# Recognition of a LexA DNA-binding domain protein by a nanobody

A surface that mixes hydrocarbon with polar groups poses a double problem: a binder must cover the nonpolar parts while replacing the hydrogen bonds of the water it displaces. This site, on a bacterial LexA repressor DNA-binding domain-containing protein, sets aromatic, aliphatic and amide side chains on helices beside a largely nonpolar C-terminal loop.

Target sequence: MAENLEKPGVPQPARQFTTKQGQYLAFIYNYTAINGRPPSEADMQRYFRTAPPNVHDMILRLDEGGWIERTPGQARSIRVLVPPEELPVLKA

Starting nanobody (VHH): QLQLVESGGGLVQAGGSMRLSCAASGTTSRTILGWHRQAPGKQRELVAKILTAVILYDDSVKGRFTISRDNTKNTVYLQMNSLKVEDTAVYYCAAIVLTPDDKTYWGQGTQVTVSS

The predicted pose of the binder on its target:
Amino acid sequence: MAENLEKPGVPQPARQFTTKQGQYLAFIYNYTAINGRPPSEADMQRYFRTAPPNVHDMILRLDEGGWIERTPGQARSIRVLVPPEELPVLKA
Amino acid sequence: QLQLVESGGGLVQAGGSMRLSCAASGTTSRTILGWHRQAPGKQRELVAKILTAVILYDDSVKGRFTISRDNTKNTVYLQMNSLKVEDTAVYYCAAIVLTPDDKTYWGQGTQVTVSS
């Protein structure tokens, strides 16, 4: 029986975001596709039914993870860096 | 193979209601589904569109029309309330696939006529 060998030099899939992080990424992408501009933090607060600090902390984590780019202090500046085909389905 | 088939159009009195359906076979969660309309002598214009749970309405229909989507049936609906004569048009189901092609697919259209 062939042993399961770790492949040297093959990077792990870039997708390492959590389920909740994936939902934020999917929302930002879908909102932008529908509206022609990125969501504000307030749009995310309303959609995810959560308080402003929770949204802000999530954005910082997504930025740290390299899954978005943004201009701090500028509303509606978030761009998703994850290829669309790697994004999860947005839950209602 | 993506196919769009509208139904539900017809004649209705002003102030009345009507529900349009579009069977949108071959669509996925990455497909924007929507409704457009074209009145005589006018260009086709957006009415509403939906991508999963994110919705956009044209201002002229906000509060009167509701778009919804049933993913188990691959069907998108347009509930039209408080209809006005100005809503008279051919209504087209539309699908936009969010891939590099960015192609829009159209149904054949269904006539909605609002009489005064």

Every structure and every effect on binding described here comes from computation, not experiment. Residues are numbered sequentially along each chain, not by an antibody scheme. Each step makes substitutions in the binder and is compared with the reference, the best design up to that point.

Step 1. Ser29Met + Val54Leu alters a CDR1 serine lying against target Val89 and a CDR2 valine touching target Phe27, Asn30, Tyr31 and Ile34. The pair ranks better and becomes the reference. Met29 still meets Val89, while Leu54 extends the valine's contacts to target Tyr47 and Leu90; binder Thr52 loses its hydrogen bond to target Asn30. Fuller occupation of this largely hydrophobic pocket may explain the gain, although neither substitution is tested alone.

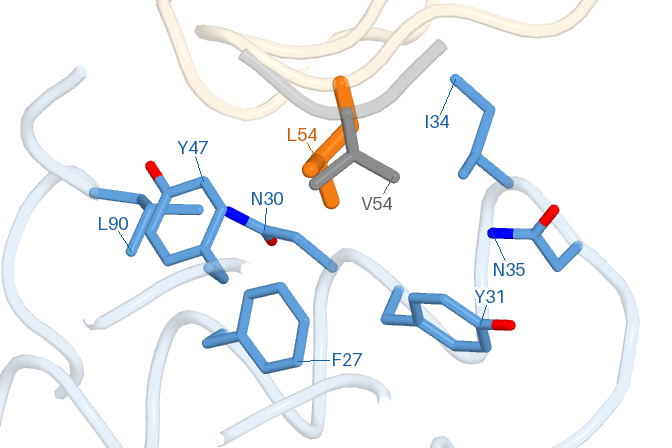
Val54Leu, with the old side chain gray, the new one orange, and target Phe27, Asn30, Tyr31, Ile34, Tyr47 and Leu90 blue. Only one of the repeated predictions is pictured each time, with dashes for its possible hydrogen bonds; only those that persist from model to model count as bonds in the text.

Step 2. Thr52Asn + Leu54Phe changes the pocket leucine and a CDR2 threonine that only grazes target Asn30, Val89 and Leu90. Predicted binding is reduced, and the reference stands. Asn52 remains marginal, Phe54 meets the same residues as leucine, and binder Ala53 loses contact with target Ala92. The rigid ring may displace the loop, but the two effects cannot be separated.

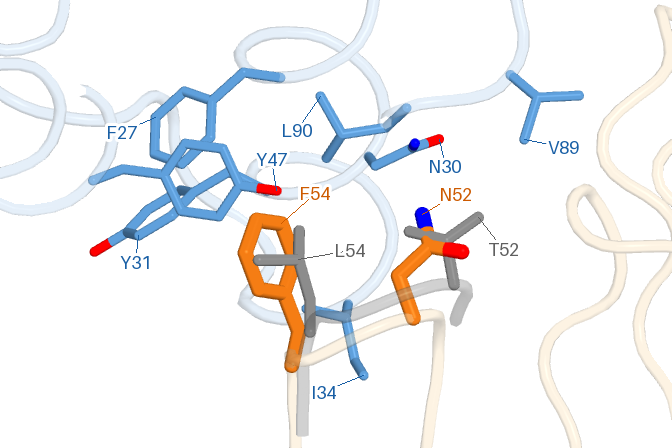
Thr52Asn + Leu54Phe among target Phe27, Asn30, Tyr31, Ile34, Tyr47, Val89 and Leu90.

Step 3. Leu51Thr + Leu98Met replaces a CDR2 leucine resting on target Asn30 and a CDR3 leucine resting on target Ala33. The variant ranks far worse and is dropped. No reliable model of the complex emerges, so contacts cannot show which substitution is responsible.

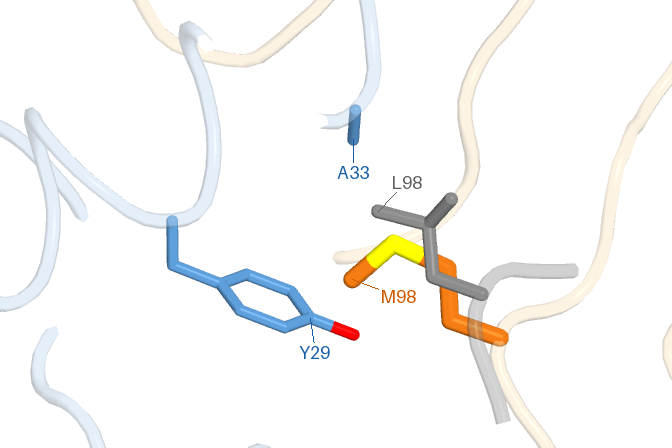
Leu98Met near target Tyr29 and Ala33, with the variant superimposed on the earlier design's pose.

Step 4. Leu51Lys puts a long, positively charged side chain in place of the leucine against target Asn30. It is predicted to be severely damaging, and leucine stays. The binder cannot be placed with confidence; one plausible cause is the cost of stripping water from a charged group at the interface.

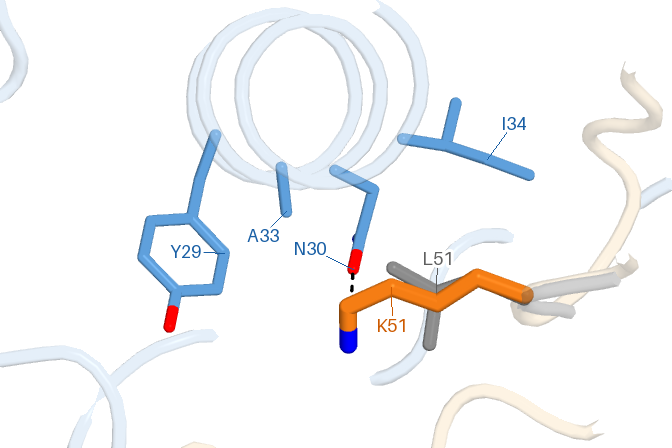
Leu51Lys beside target Tyr29, Asn30, Ala33 and Ile34.

Step 5. Arg30Lys + Lys49Val changes two hydrogen-bond donors. In CDR1, Arg30 bonds to the backbone of target Pro84 and Leu87 and lies against Glu85; in CDR2, Lys49 touches target Ile34 and bonds to its backbone. The pair comes out far behind in the prediction and is discarded. Its binding geometry is uncertain, but valine has no side-chain donor and lysine lacks arginine's broad guanidinium group, so either attachment could suffer.

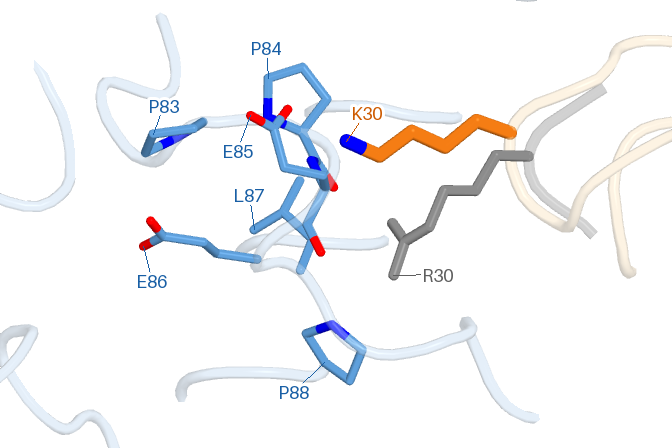
Arg30Lys near target Pro84, Glu85 and Leu87, overlaid on the earlier design's pose.

Step 6. Leu98Met alone exchanges the leucine on target Ala33 for a more flexible nonpolar residue. Predicted binding is essentially unchanged, and the reference keeps leucine. Met98 touches target Tyr29 as well as Ala33, while binder Arg30 loses contact with target Glu85. This tolerance points to Leu51Thr as the likelier cause of the loss in step 3.

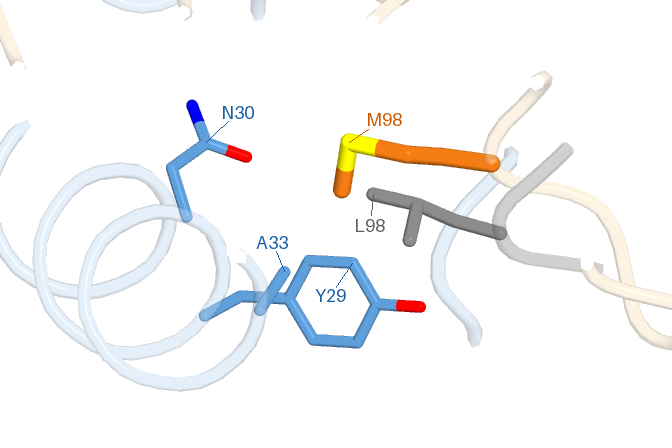
Leu98Met with target Tyr29, Asn30 and Ala33.

Step 7. Arg30Met + Leu54Ile replaces the arginine bonded to the backbone of target Pro84 and Leu87, together with the leucine in the aromatic-lined pocket. The combination is predicted to weaken binding greatly and is not kept. No dependable structure results. Methionine cannot supply arginine's hydrogen bonds, and isoleucine branches closer to the backbone than leucine; either difference might contribute.

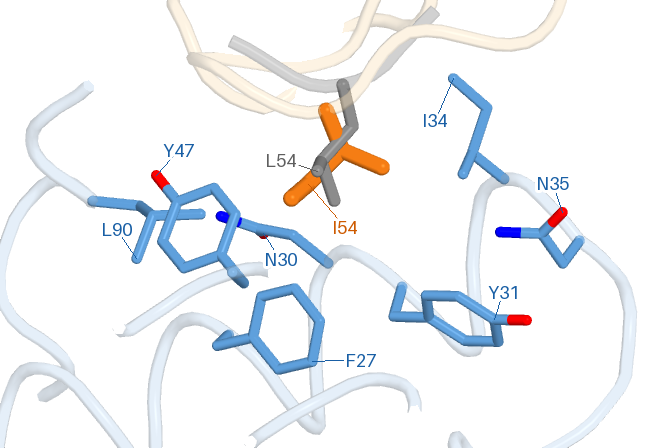
Leu54Ile among target Phe27, Asn30, Tyr31, Ile34, Tyr47 and Leu90.

Step 8. Leu51Asp introduces a short carboxylate side chain where leucine meets target Asn30. It ranks far worse, leaving the reference in place. The prediction settles on no clear arrangement. Since both charges fare badly here, as threonine apparently does, the position probably needs leucine's nonpolar bulk, whether to cover the target or to support CDR2.

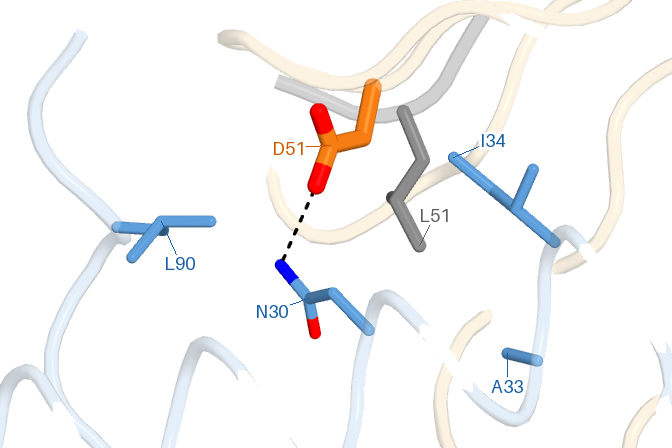
Leu51Asp beside target Asn30, Ala33, Ile34 and Leu90.

Step 9. Thr52Asp places a carboxylate at the threonine that skims target Asn30, Val89 and Leu90. Predicted binding is improved, and Asp52 enters the reference. It forms hydrogen bonds with target Asn30 and the backbone of Leu90, and also rests against Leu90. The likely benefit is that a loosely engaged position now links the target's helix and terminal loop.

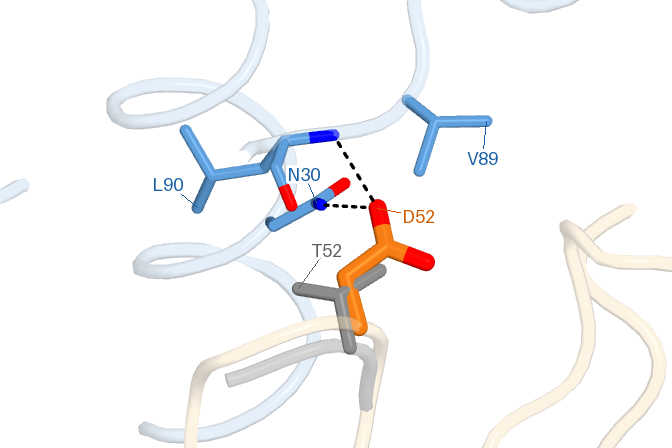
Thr52Asp with target Asn30, Val89 and Leu90.

Step 10. Leu54Phe, now alone and alongside Asp52, enlarges the residue enclosed by target Phe27, Asn30, Tyr31, Ile34, Tyr47 and Leu90. The prediction puts it far behind, so Leu54 remains. There is no trustworthy complex to inspect. Together with step 2, the result suggests that the pocket accommodates a branched aliphatic group more readily than a broad ring, despite its aromatic lining.

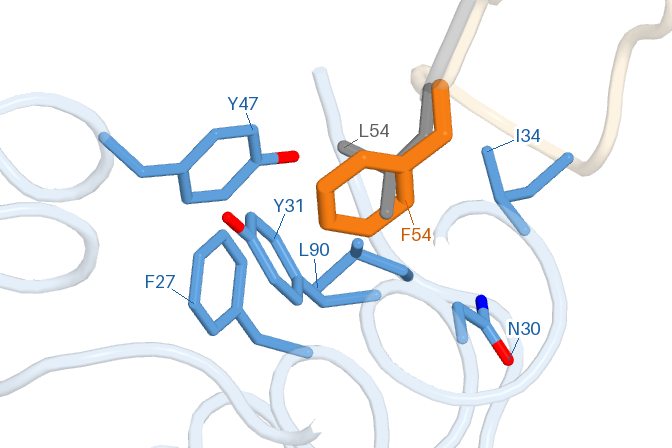
Leu54Phe among target Phe27, Asn30, Tyr31, Ile34, Tyr47 and Leu90.

Step 11. Arg30Ile removes an arginine that, in the current reference, hydrogen-bonds to target Asn30 as well as the backbone of Pro84 and Leu87. The variant ranks worse and is set aside. Ile30 merely touches target Pro84, and this nonpolar contact appears insufficient to repay the lost bonds.

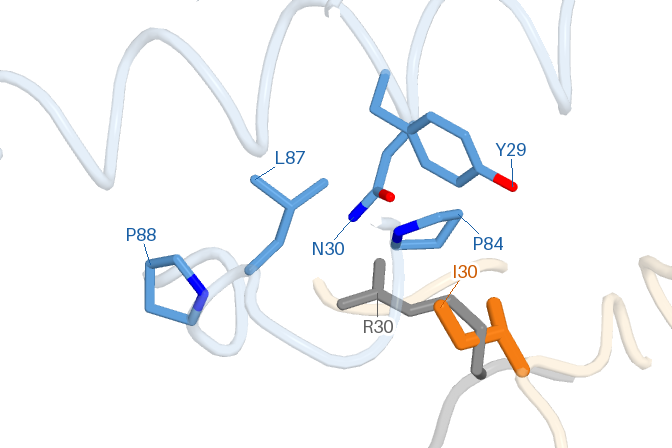
Arg30Ile near target Asn30, Pro84 and Leu87.

Step 12. Leu56Phe brings an aromatic ring to the CDR2 position that leans on target Ile34. It is predicted to be damaging, and leucine is retained. Phe56 touches the same isoleucine, so the contacts do not explain the loss, though the larger ring may fit less comfortably.

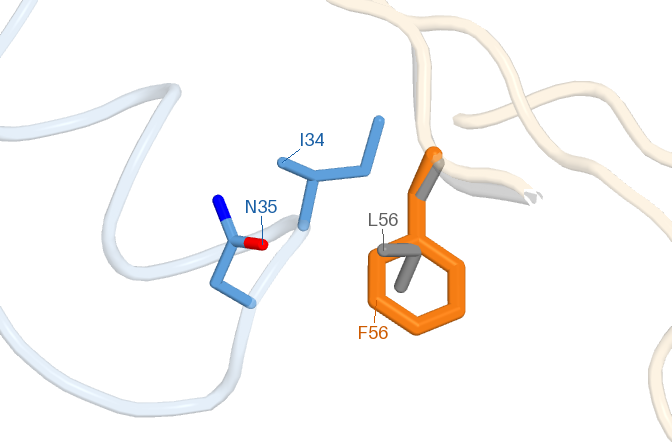
Leu56Phe beside target Ile34 and Asn35.

Step 13. Arg30Val puts a small branched residue in place of the arginine that reaches target Asn30, Pro84 and Leu87. Predicted binding is reduced, and the reference is unaltered. Val30 makes no persistent contact with the target, presumably because it is too short and has no side-chain donor.

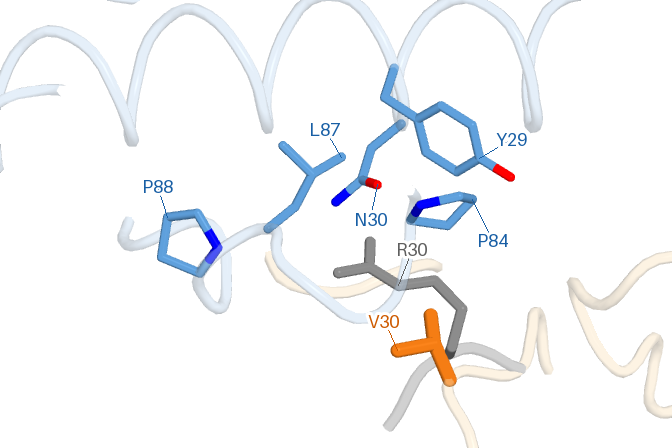
Arg30Val near target Asn30, Pro84 and Leu87.

Step 14. Arg30Phe + Leu56Ser exchanges the same hydrogen-bonding arginine and shortens the leucine on target Ile34. The pair comes out behind in the prediction and is not carried forward. Phe30 lies against target Pro84 and Glu85, Ser56 scarcely reaches Ile34, and binder Thr99 gains a contact with target Pro84. Loss of arginine's bonds would fit steps 11 and 13, but serine may share the cost.

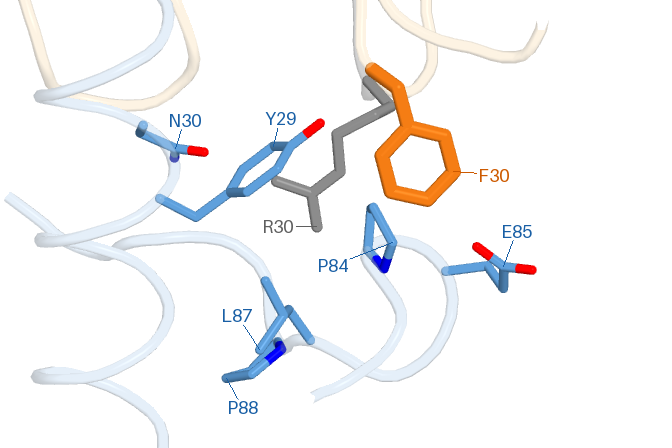
Arg30Phe with target Asn30, Pro84, Glu85 and Leu87.

Step 15. Leu56Asn replaces the leucine on target Ile34 with an amide of similar shape. It is predicted to be tolerated, with no clear gain, so Leu56 stays. Asn56 preserves the contact. Set against phenylalanine, this suggests that size matters more than hydrophobicity here.

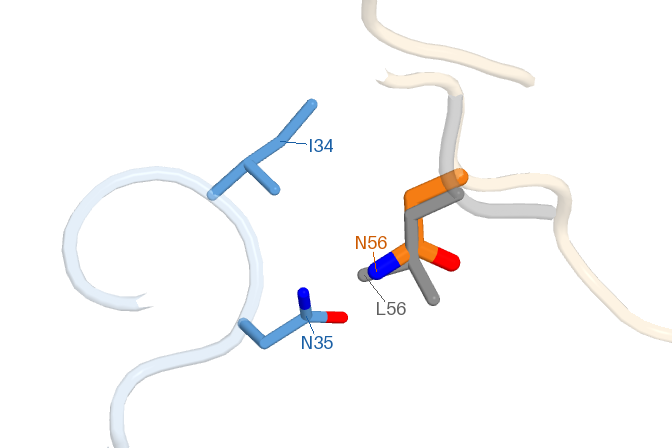
Leu56Asn beside target Ile34 and Asn35.

Step 16. Leu98Asp introduces a negative charge where leucine covers target Ala33. The substitution is predicted to weaken binding and is dropped. Asp98 has no lasting contact with the target. Alanine's methyl group offers a carboxylate no partner, which may be why leucine and methionine suit this position better.

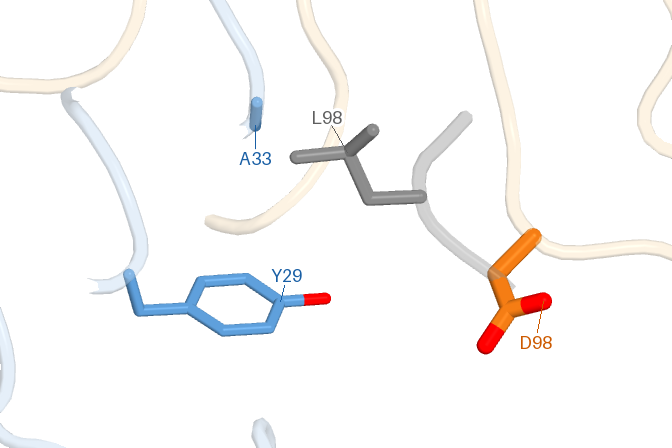
Leu98Asp near target Tyr29 and Ala33.

Step 17. Ala53Pro puts a ring into the CDR2 backbone at an alanine touching target Ala92. It is predicted to be advantageous and gives the new reference. Pro53 contacts target Tyr47 and Leu90 as well as Ala92, while binder Asp52 loses its hydrogen bonds to target Asn30 and Leu90 and its packing against the latter. Broader nonpolar contact, perhaps helped by a stiffer loop, seems to outweigh those losses.

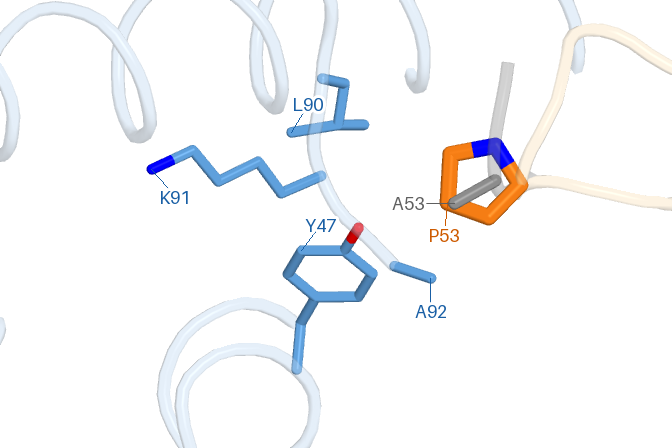
Ala53Pro with target Tyr47, Leu90, Lys91 and Ala92.

Step 18. Arg30Trp + Lys49Ile substitutes hydrophobic residues for the arginine bonded to the backbone of target Pro84 and Leu87 and the lysine bonded to that of target Ile34. Predicted binding is sharply reduced, and the reference holds. The binder's placement is unresolved. As in step 5, disturbing both backbone attachments is a plausible cause, although position 49 is never varied alone.

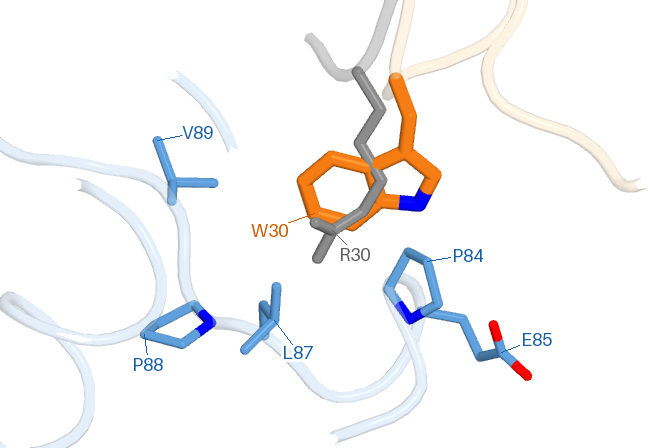
Arg30Trp near target Pro84, Glu85 and Leu87, superimposed on the earlier design's pose.

The best design overall is that of step 17, carrying Ser29Met + Thr52Asp + Ala53Pro + Val54Leu. It ranks far better than the starting nanobody, and its interface is predicted with confidence.

Final sequence: QLQLVESGGGLVQAGGSMRLSCAASGTTMRTILGWHRQAPGKQRELVAKILDPLILYDDSVKGRFTISRDNTKNTVYLQMNSLKVEDTAVYYCAAIVLTPDDKTYWGQGTQVTVSS

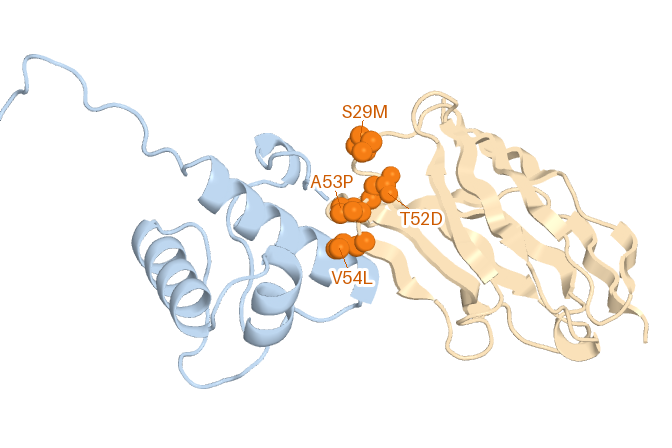
The whole final complex, with the target pale blue, the binder pale orange, and side chains that differ from the start as orange spheres.

For this target, the predictions favor a closely fitted nonpolar CDR2 supported by hydrogen bonds to the target backbone. Binder Leu54 occupies the pocket formed by target Phe27, Asn30, Tyr31, Ile34, Tyr47 and Leu90. Beside it, binder Pro53 covers target Tyr47, Leu90 and Ala92, and binder Leu51 rests on target Asn30. Aspartate is favored over threonine at binder position 52, though its hydrogen bonds do not persist beside proline. The binder's Met29 has no separately established benefit.

The favored polar attachments are binder Arg30, reaching the backbone of target Pro84 and Leu87, and, on less direct evidence, binder Lys49, reaching that of target Ile34. Binder position 56 accepts a medium-sized residue, leucine or asparagine, and position 98 a nonpolar one, leucine or methionine. The predictions argue against giving the binder a charge at 51, aspartate at 98, phenylalanine at 54 or 56, or a hydrophobic replacement for Arg30.